Q: The target is a helix-turn-helix domain protein from Cyanophyceae, possibly just one domain of it: MGYVRLKIRELAEQRGWTLKDVANRSGVNYNTVRSYVQRGALNTVDLSAVFKIAQAFEVTLEELVEVVED

The starting nanobody is: QVQLVESGGGLVQAGGSLRLSCAASGSISSIYEMGWYRQAPGKQRDFLAVINKKGGTDYADSVKGRFTISRDNAKNTAYLQMNSLKVEDTAVYYCAALFFLIQLKIYWGQGTQVTVSS

Predicted structure:
């Protein structure tokens, strides 16, 4: 039961990137990236990590972030 | 326009306490999360604490037990209570928020200096 989901898997697949590639390109720790993918909807996120990941994919926050809490 | 304004910084002796405030102003429909970060000279910006709109929190290991984040949703304000301050806590402290107005955005405040002297 979380507030946000990060569409990291989907965006990486579109680009042929592994999660390690996402981490390397964004500068976000691999374990953080992996955790964000594995945990589904997240109660909290590190906003600096989200910003860096969006920059690495060259997408807007709306393209990366799905708000799932009602 | 939305603005985040930090206040409460300053000079404090080691072992002391400070309370930072971050007020969000402007046309705001929803603030999903508010957080505190800090950056010392020559260092990367470090995550400290985050609070979601239902009050769920997370903290960096380095500040657990000393720092407490809280939030007043009626005032769109987040607070960081910092106790047992150490010289290594010296940094510029930044507030960040994830919110929706027309589109989803992350906003950063301009920062407030905290200096801890021994």
């Amino acid at each position: 039961m979380g507030y946000v989901r990060l569409k990291i898997r989907e965006l990486a697949e579109q680009r042929g990137w592994t999660l390690k590639d996402v981490a390397n390109r964004s500068g976000v720790n691999y374990n953080t990236v992996r955790s964000y993918v594995q945990r589904g909807a997240l109660n909290t996120v590190d906003l600096s990590a989200v910003f860096k990941i969006a920059q690495a994919f060259e997408v807007t926050l709306e393209e990366l972030v799905e708000v799932v809490e009602d | 326009q939305v603005q985040l304004v930090e206040s409460g910084g300053g000079l404090v002796q080691a072992g002391g306490s400070l309370r930072l405030s971050c007020a969000a102003s402007g046309s705001i429909s929803s603030i999903y999360e508010m957080g505190w970060y800090r950056q010392a000279p020559g260092k990367q910006r470090d995550f400290l604490a985050v609070i979601n709109k239902k009050g769920g929190t997370d903290y960096a290991d380095s500040v657990k037990g000393r720092f407490t984040i809280s939030r007043d949703n009626a005032k769109n304000t987040a607070y960081l209570q910092m106790n047992s301050l150490k010289v290594e806590d010296t940094a510029v402290y930044y507030c960040a928020a994830l919110f929706f107005l027309i589109q989803l955005k992350i906003y950063w405040g301009q920062g407030t200096q905290v200096t801890v002297s021994s």

A: All structures and outcomes here are computed predictions, not laboratory measurements.

Q: Numbering sequentially along each chain, what do L98P and L104F do in the binder's CDR3?

A: Leu98 rests on target Leu47. Leu104 lies against target Leu61, Glu62 and Val65, and its backbone hydrogen-bonds to Glu62. The pair is predicted to be strongly deleterious, leaving no reliable pose. Proline may distort the loop, or phenylalanine may fit poorly; this candidate cannot separate the two.

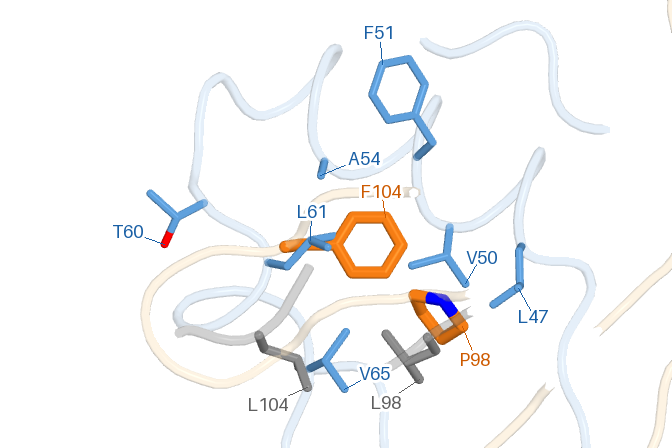
L98P and L104F overlaid on the baseline pose near target Leu47, Leu61 and Val65, with old side chains gray, new ones orange and target residues blue. The close-ups each come from a single predicted structure, whose polar contacts are dashed; the discussion ignores those that don't recur across predictions.

Q: What about L104E alone?

A: This replaces the leucine lying against target Leu61, Glu62 and Val65. It is predicted to weaken binding greatly, and no convincing complex forms. A carboxylate probably suits neither the hydrophobic neighbors nor the negative charge of Glu62.

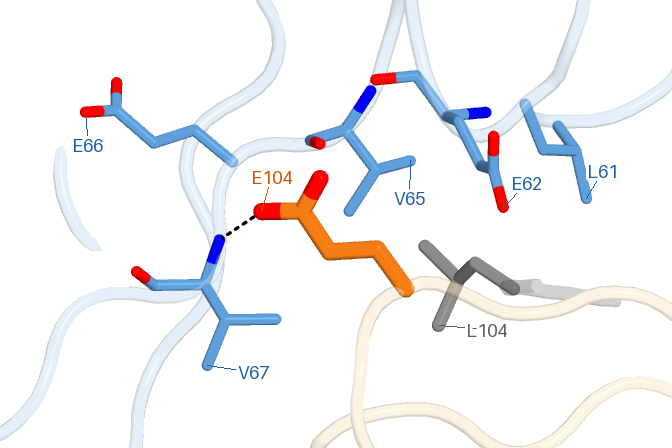
L104E beside target Leu61, Glu62 and Val65.

Q: How do Y32K in CDR1 and K54N in CDR2 fare?

A: Binder Tyr32 covers target Val67, and Lys54 leans on target Tyr3. Together the replacements are predicted to be highly deleterious. The binder's placement becomes uncertain, perhaps because Val67 loses its aromatic cover, though the shorter side chain at 54 could also matter.

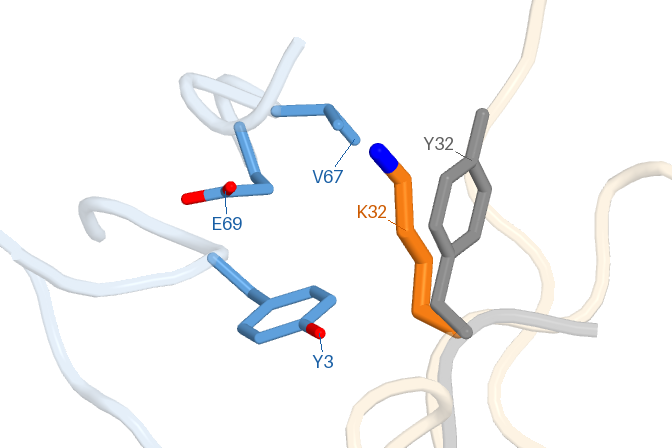
Y32K overlaid on the baseline pose near target Tyr3, Val67 and Glu69.

Q: And L104F by itself?

A: Again the leucine against target Leu61, Glu62 and Val65 goes. The prediction is much weaker binding, without a dependable pose. Hydrophobicity is evidently not enough here, and a rigid ring may be the wrong shape. This replacement could account for the earlier result with L98P, so the proline's own effect stays unknown.

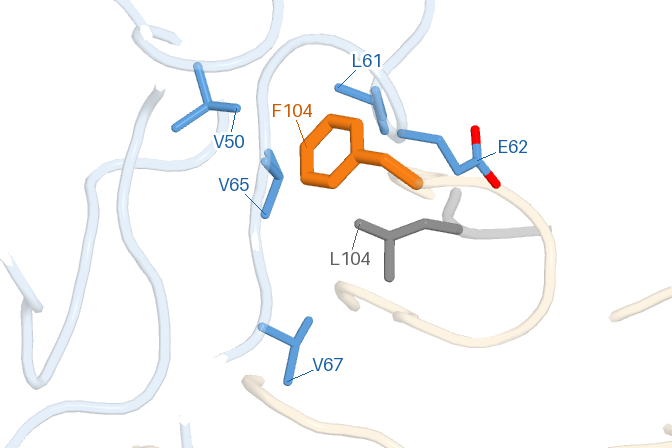
L104F overlaid on the baseline pose near target Leu61, Glu62 and Val65.

Q: What happens with E33T and N52G?

A: Both positions face a target loop. Glu33 in CDR1 touches target Val45 and hydrogen-bonds to its backbone, while Asn52 in CDR2 bonds to the backbone of target Asn43 and touches Tyr3. The candidate is predicted to be severely deleterious and has no settled pose. Threonine may be too short, and glycine has no side chain to bond with, but their shares are unresolved.

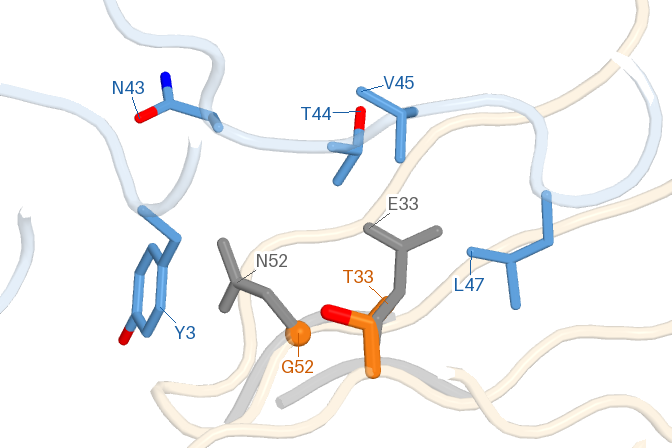
E33T and N52G overlaid on the baseline pose near target Asn43, Thr44 and Val45.

Q: What does Y32H do?

A: It changes the binder ring that sits on Val67, in a target strand. Binding is predicted to weaken sharply, with no trustworthy arrangement of the chains. Histidine is smaller and more polar than tyrosine, so it probably covers the valine less well.

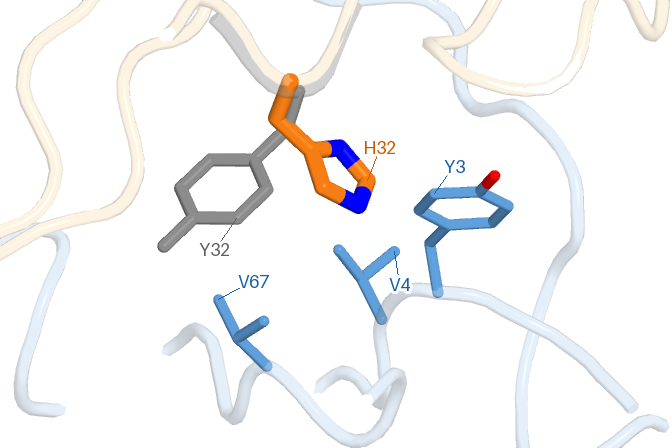
Y32H overlaid on the baseline pose near target Tyr3, Val4 and Val67.

Q: And Y32R with A97I?

A: Binder Tyr32 contacts target Val67, whereas Ala97 in CDR3 only grazes target Leu47. This combination is predicted to be deleterious, and its pose is uncertain. Putting a charge against the valine is a plausible cause, although the added bulk at 97 may contribute.

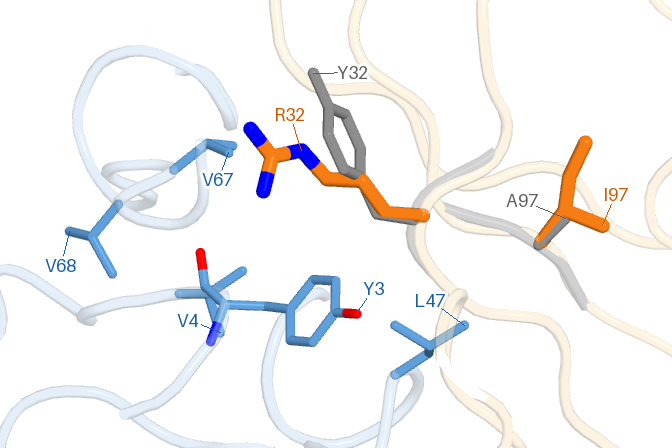
Y32R and A97I overlaid on the baseline pose near target Leu47 and Val67.

Q: What is the effect of L98Y?

A: Binder Leu98 meets Leu47, on a target helix. Tyrosine there is predicted to weaken binding substantially, and no clear pose emerges. One possibility is that its hydroxyl lands in nonpolar surroundings without a hydrogen-bond partner.

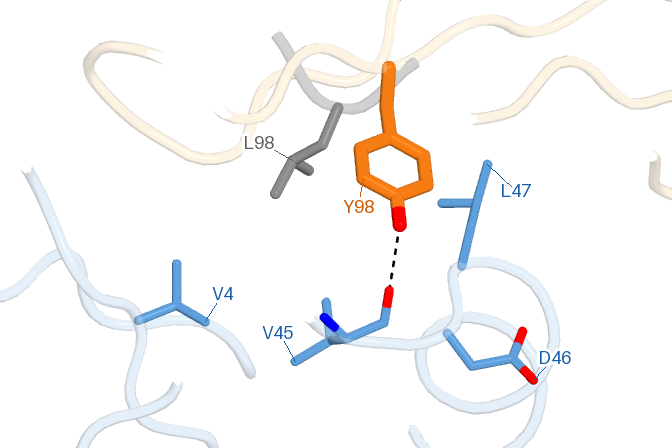
L98Y near target Val4, Val45 and Leu47.

Q: How about E33D and T57Q?

A: Binder Glu33 bonds to the backbone of target Val45, and Thr57 in CDR2 just brushes target Thr44. A strongly deleterious effect is predicted, with no well-defined complex. Aspartate keeps the charge but may not reach the backbone; a contribution from Gln57 cannot be excluded.

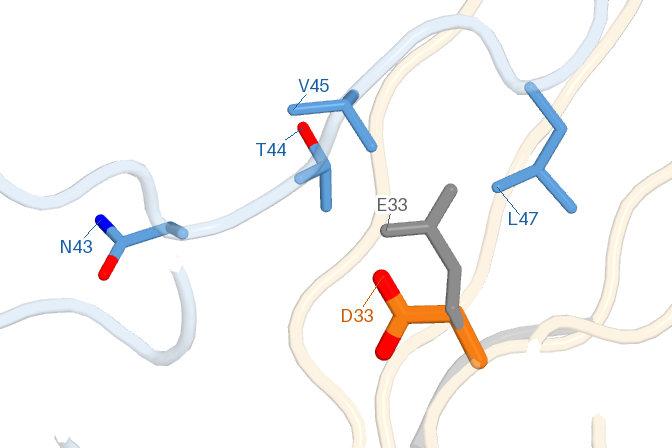
E33D overlaid on the baseline pose near target Thr44, Val45 and Leu47.

Q: What comes of F99I and K105G in CDR3?

A: Binder Phe99 has no lasting contact with the target, and Lys105 only skims target Leu61. The pair is predicted to be beneficial and becomes the baseline. Ile99 likewise makes no consistent contact, Gly105 still skims Leu61, and binder Leu104 loses its packing on that residue. The contacts do not explain the gain; an altered loop shape is one guess.

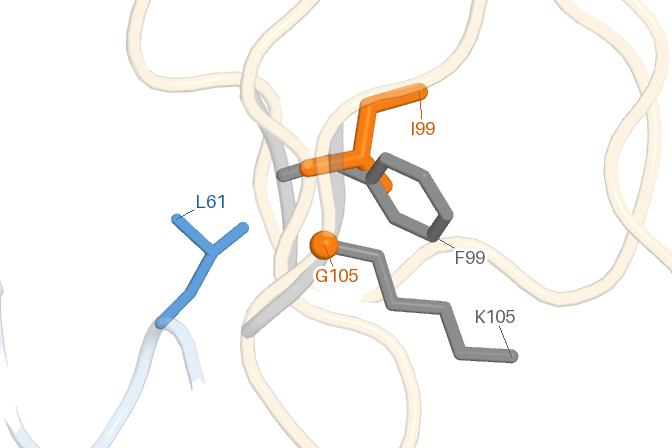
F99I and K105G with target Leu61.

Q: On that baseline, what do L98F and L104M do?

A: Binder Leu98 touches target Leu47, and Leu104 now lies on target Glu62 and Val65, with its backbone bonded to Glu62. The replacements are predicted to be neutral and are not carried forward. Phe98 reaches Val65 as well as Leu47. Met104 keeps the leucine's contacts and adds Leu61 and Val67. A ring without a hydroxyl at 98 and a flexible hydrophobic chain at 104 seem acceptable, at least together, but wider contact brings no clear gain.

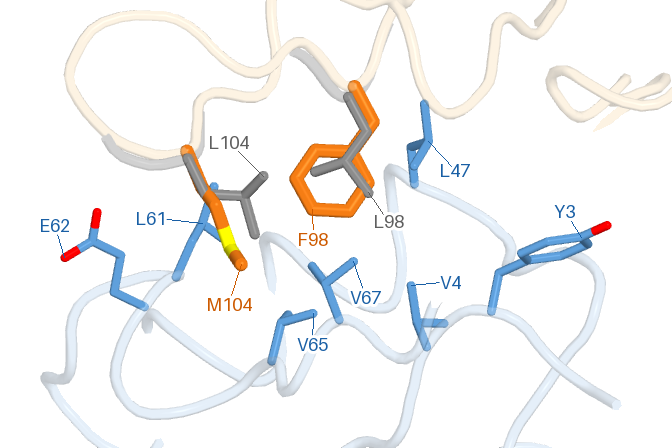
L98F and L104M near target Leu47, Leu61, Glu62, Val65 and Val67.

Q: What about F100R?

A: Phe100, in the binder's CDR3, makes only glancing contact with target Glu62. Arginine is predicted to strengthen binding, so it joins F99I and K105G in the baseline. Arg100 forms a salt bridge with Glu62. The likely reason is that a long, positive side chain complements this acidic helix residue, which the phenyl ring hardly engages.

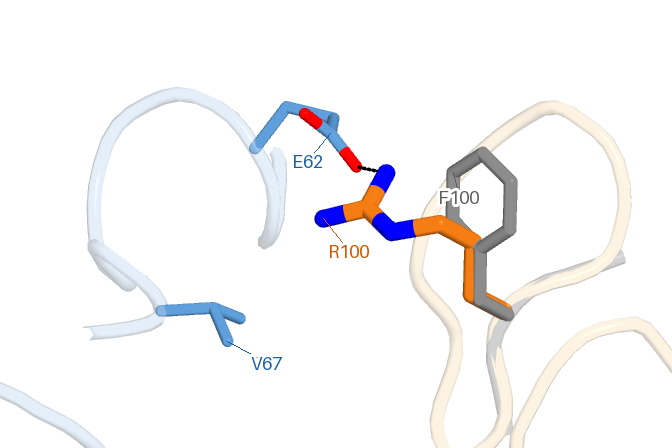
F100R near target Glu62 and Val67.

Q: How do E33G and L104I turn out?

A: In this baseline, binder Glu33 lies on target Thr44 and Val45 and bonds to the Val45 backbone. Leu104 contacts target Glu62, Val65 and Val67 and keeps its backbone bond. The candidate is predicted to be highly deleterious, with no credible pose. Glycine removes the side-chain bond, and isoleucine branches closer to the backbone than leucine; either could be responsible.

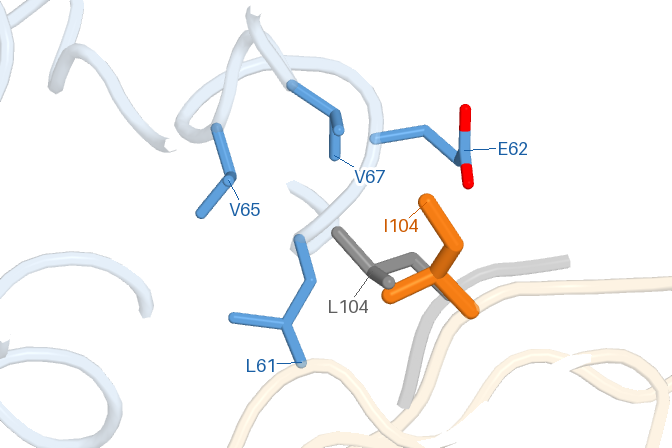
L104I overlaid on the baseline pose near target Glu62, Val65 and Val67.

Q: And V50L with I106W?

A: The binder's Val50, in CDR2, touches target Thr44. Ile106, in CDR3, nestles among the target's Leu47, Val50, Phe51 and Leu61. Much weaker binding is predicted, and the binder finds no reliable position. Tryptophan may overfill that hydrophobic patch between helices, though the larger leucine could also interfere.

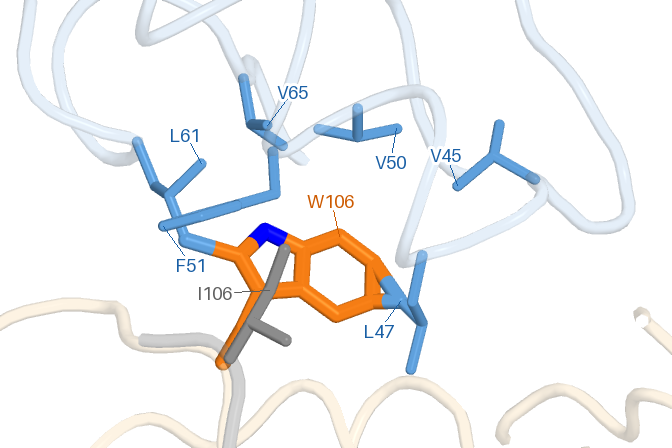
I106W among target Leu47, Val50, Phe51 and Leu61.

Q: What follows from Y32K and E33Q?

A: Binder Tyr32 now spans target Tyr3 and Val67, while Glu33 holds the loop at target Thr44 and Val45. These replacements are predicted to be strongly deleterious. The binder adopts a different pose, in which Lys32 has no persistent contact and Gln33 hydrogen-bonds to target Asp46 and the backbone of Leu47, also resting against Leu47. These new bonds apparently cannot make up for the original arrangement.

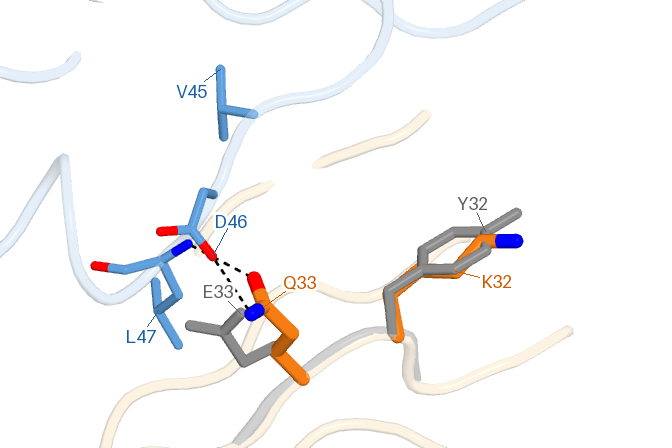
Y32K and E33Q near target Val45, Asp46 and Leu47, with the baseline binder overlaid on the new pose.

Q: What does L98T do?

A: It replaces the binder leucine resting on target Leu47. Binding is predicted to weaken greatly, and the pose is unresolved. Threonine is shorter and, like tyrosine, carries a hydroxyl. Since phenylalanine is tolerated alongside L104M, the position probably needs a sizable, wholly nonpolar side chain.

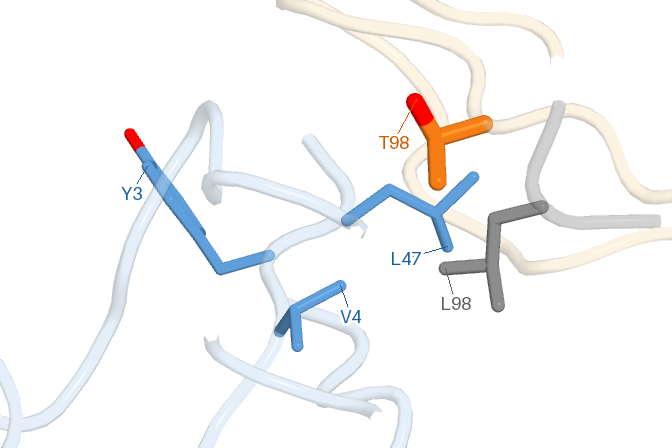
L98T near target Tyr3, Val4 and Leu47.

Q: How about V50G and A97V?

A: Binder Val50 sits against target Thr44, and Ala97 is at the fringe of target Leu47. The predicted effect is neutral, so the baseline stands. Gly50 scarcely meets Thr44, and Val97 remains marginal, but binder Asp58 gains hydrogen bonds to the side chain and backbone of Thr44. Framework Tyr37 gains packing on target Leu47 while losing its bond to Asp46 and its contacts with Ser48. The gains and losses may roughly cancel.

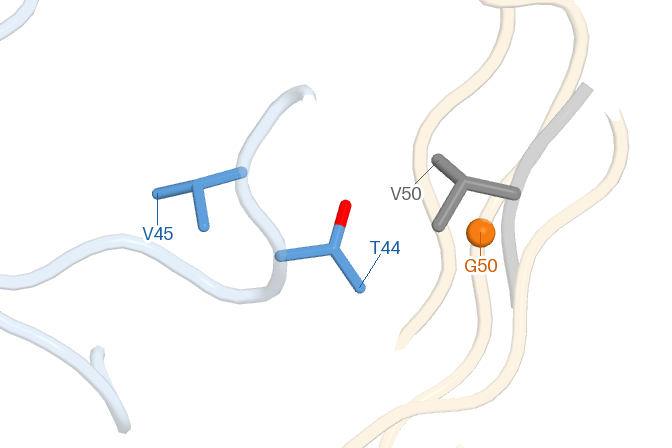
V50G near target Thr44 and Val45.

Q: What of Y32K with N52D?

A: Binder Tyr32 covers target Tyr3 and Val67. Asn52 touches target Tyr3 and Thr44 and bonds to the backbone of Asn43. The pair is predicted to be severely deleterious, with no dependable complex. Aspartate lacks asparagine's hydrogen-bond donor, which may matter, but every candidate carrying Lys32 fares poorly, so its effect cannot be singled out.

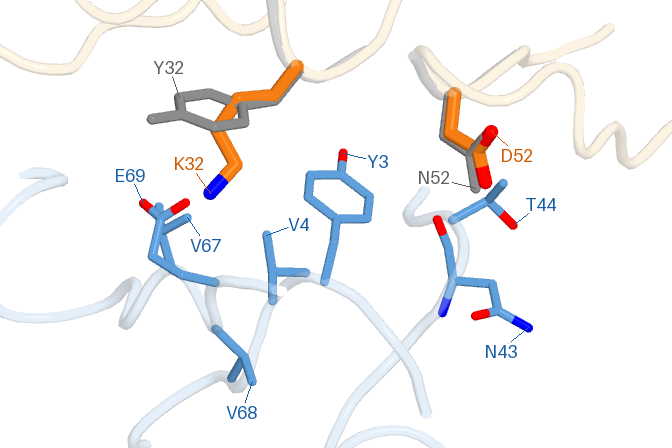
Y32K and N52D overlaid on the baseline pose near target Tyr3, Asn43, Thr44 and Val67.

Q: And I106F?

A: Binder Ile106 fits among target Leu47, Val50, Phe51 and Leu61. Phenylalanine is predicted to weaken binding by a wide margin. It still touches Leu47, Phe51 and Leu61 but loses target Val50, and elsewhere binder Lys54 loses a salt bridge to target Asp70. The ring probably cannot settle where isoleucine does and may shift the binder.

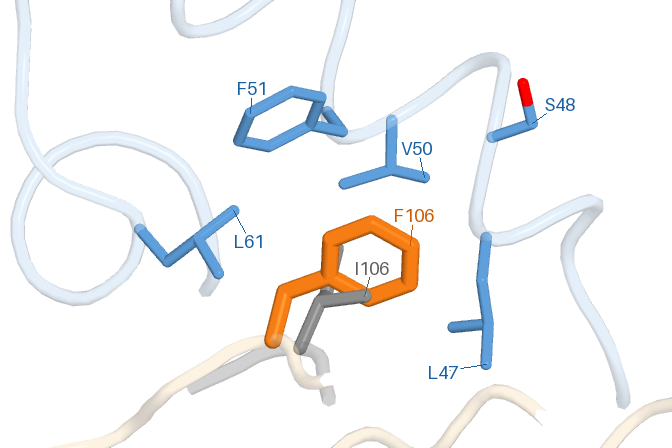
I106F among target Leu47, Val50, Phe51 and Leu61.

Q: Which design comes out best?

A: The baseline carrying F99I, F100R and K105G is predicted to bind far better than the start, with moderate confidence in its interface. Its sequence is: QVQLVESGGGLVQAGGSLRLSCAASGSISSIYEMGWYRQAPGKQRDFLAVINKKGGTDYADSVKGRFTISRDNAKNTAYLQMNSLKVEDTAVYYCAALIRLIQLGIYWGQGTQVTVSS

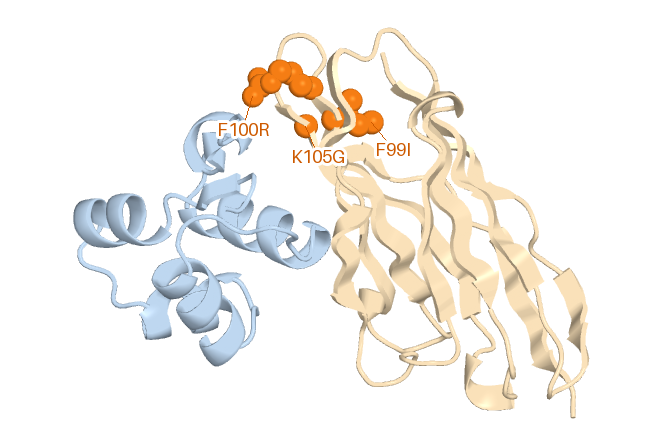
The final complex, with the target pale blue, the binder pale orange and the side chains that differ from the start as orange spheres.

Q: What does this target want from a binder?

A: The predictions favor well-fitted hydrophobic side chains in CDR3: isoleucine at 106 for the target patch of Leu47, Val50, Phe51 and Leu61, leucine at 98 against Leu47, and leucine at 104 over Val65 and Val67. Phe98 and Met104 are tolerated as a pair. Binder Tyr32 should stay over target Tyr3 and Val67.

Around this core, they favor arginine at 100 to pair with target Glu62, and Ile99 with Gly105 for reasons that remain unclear. Binder Glu33 and Asn52 bond to the target backbone at Val45 and Asn43, and Lys54 pairs with Asp70; these look worth keeping, though none is replaced alone. Framework Tyr37, Phe47 and Trp108 meet the target from Asp46 to Ser48 and are untested.

The predictions argue against aromatic rings at 106, phenylalanine or glutamate at 104, hydroxyl-bearing side chains at 98, and histidine or a positive charge at 32. Extra contacts alone are no sign of better predicted binding.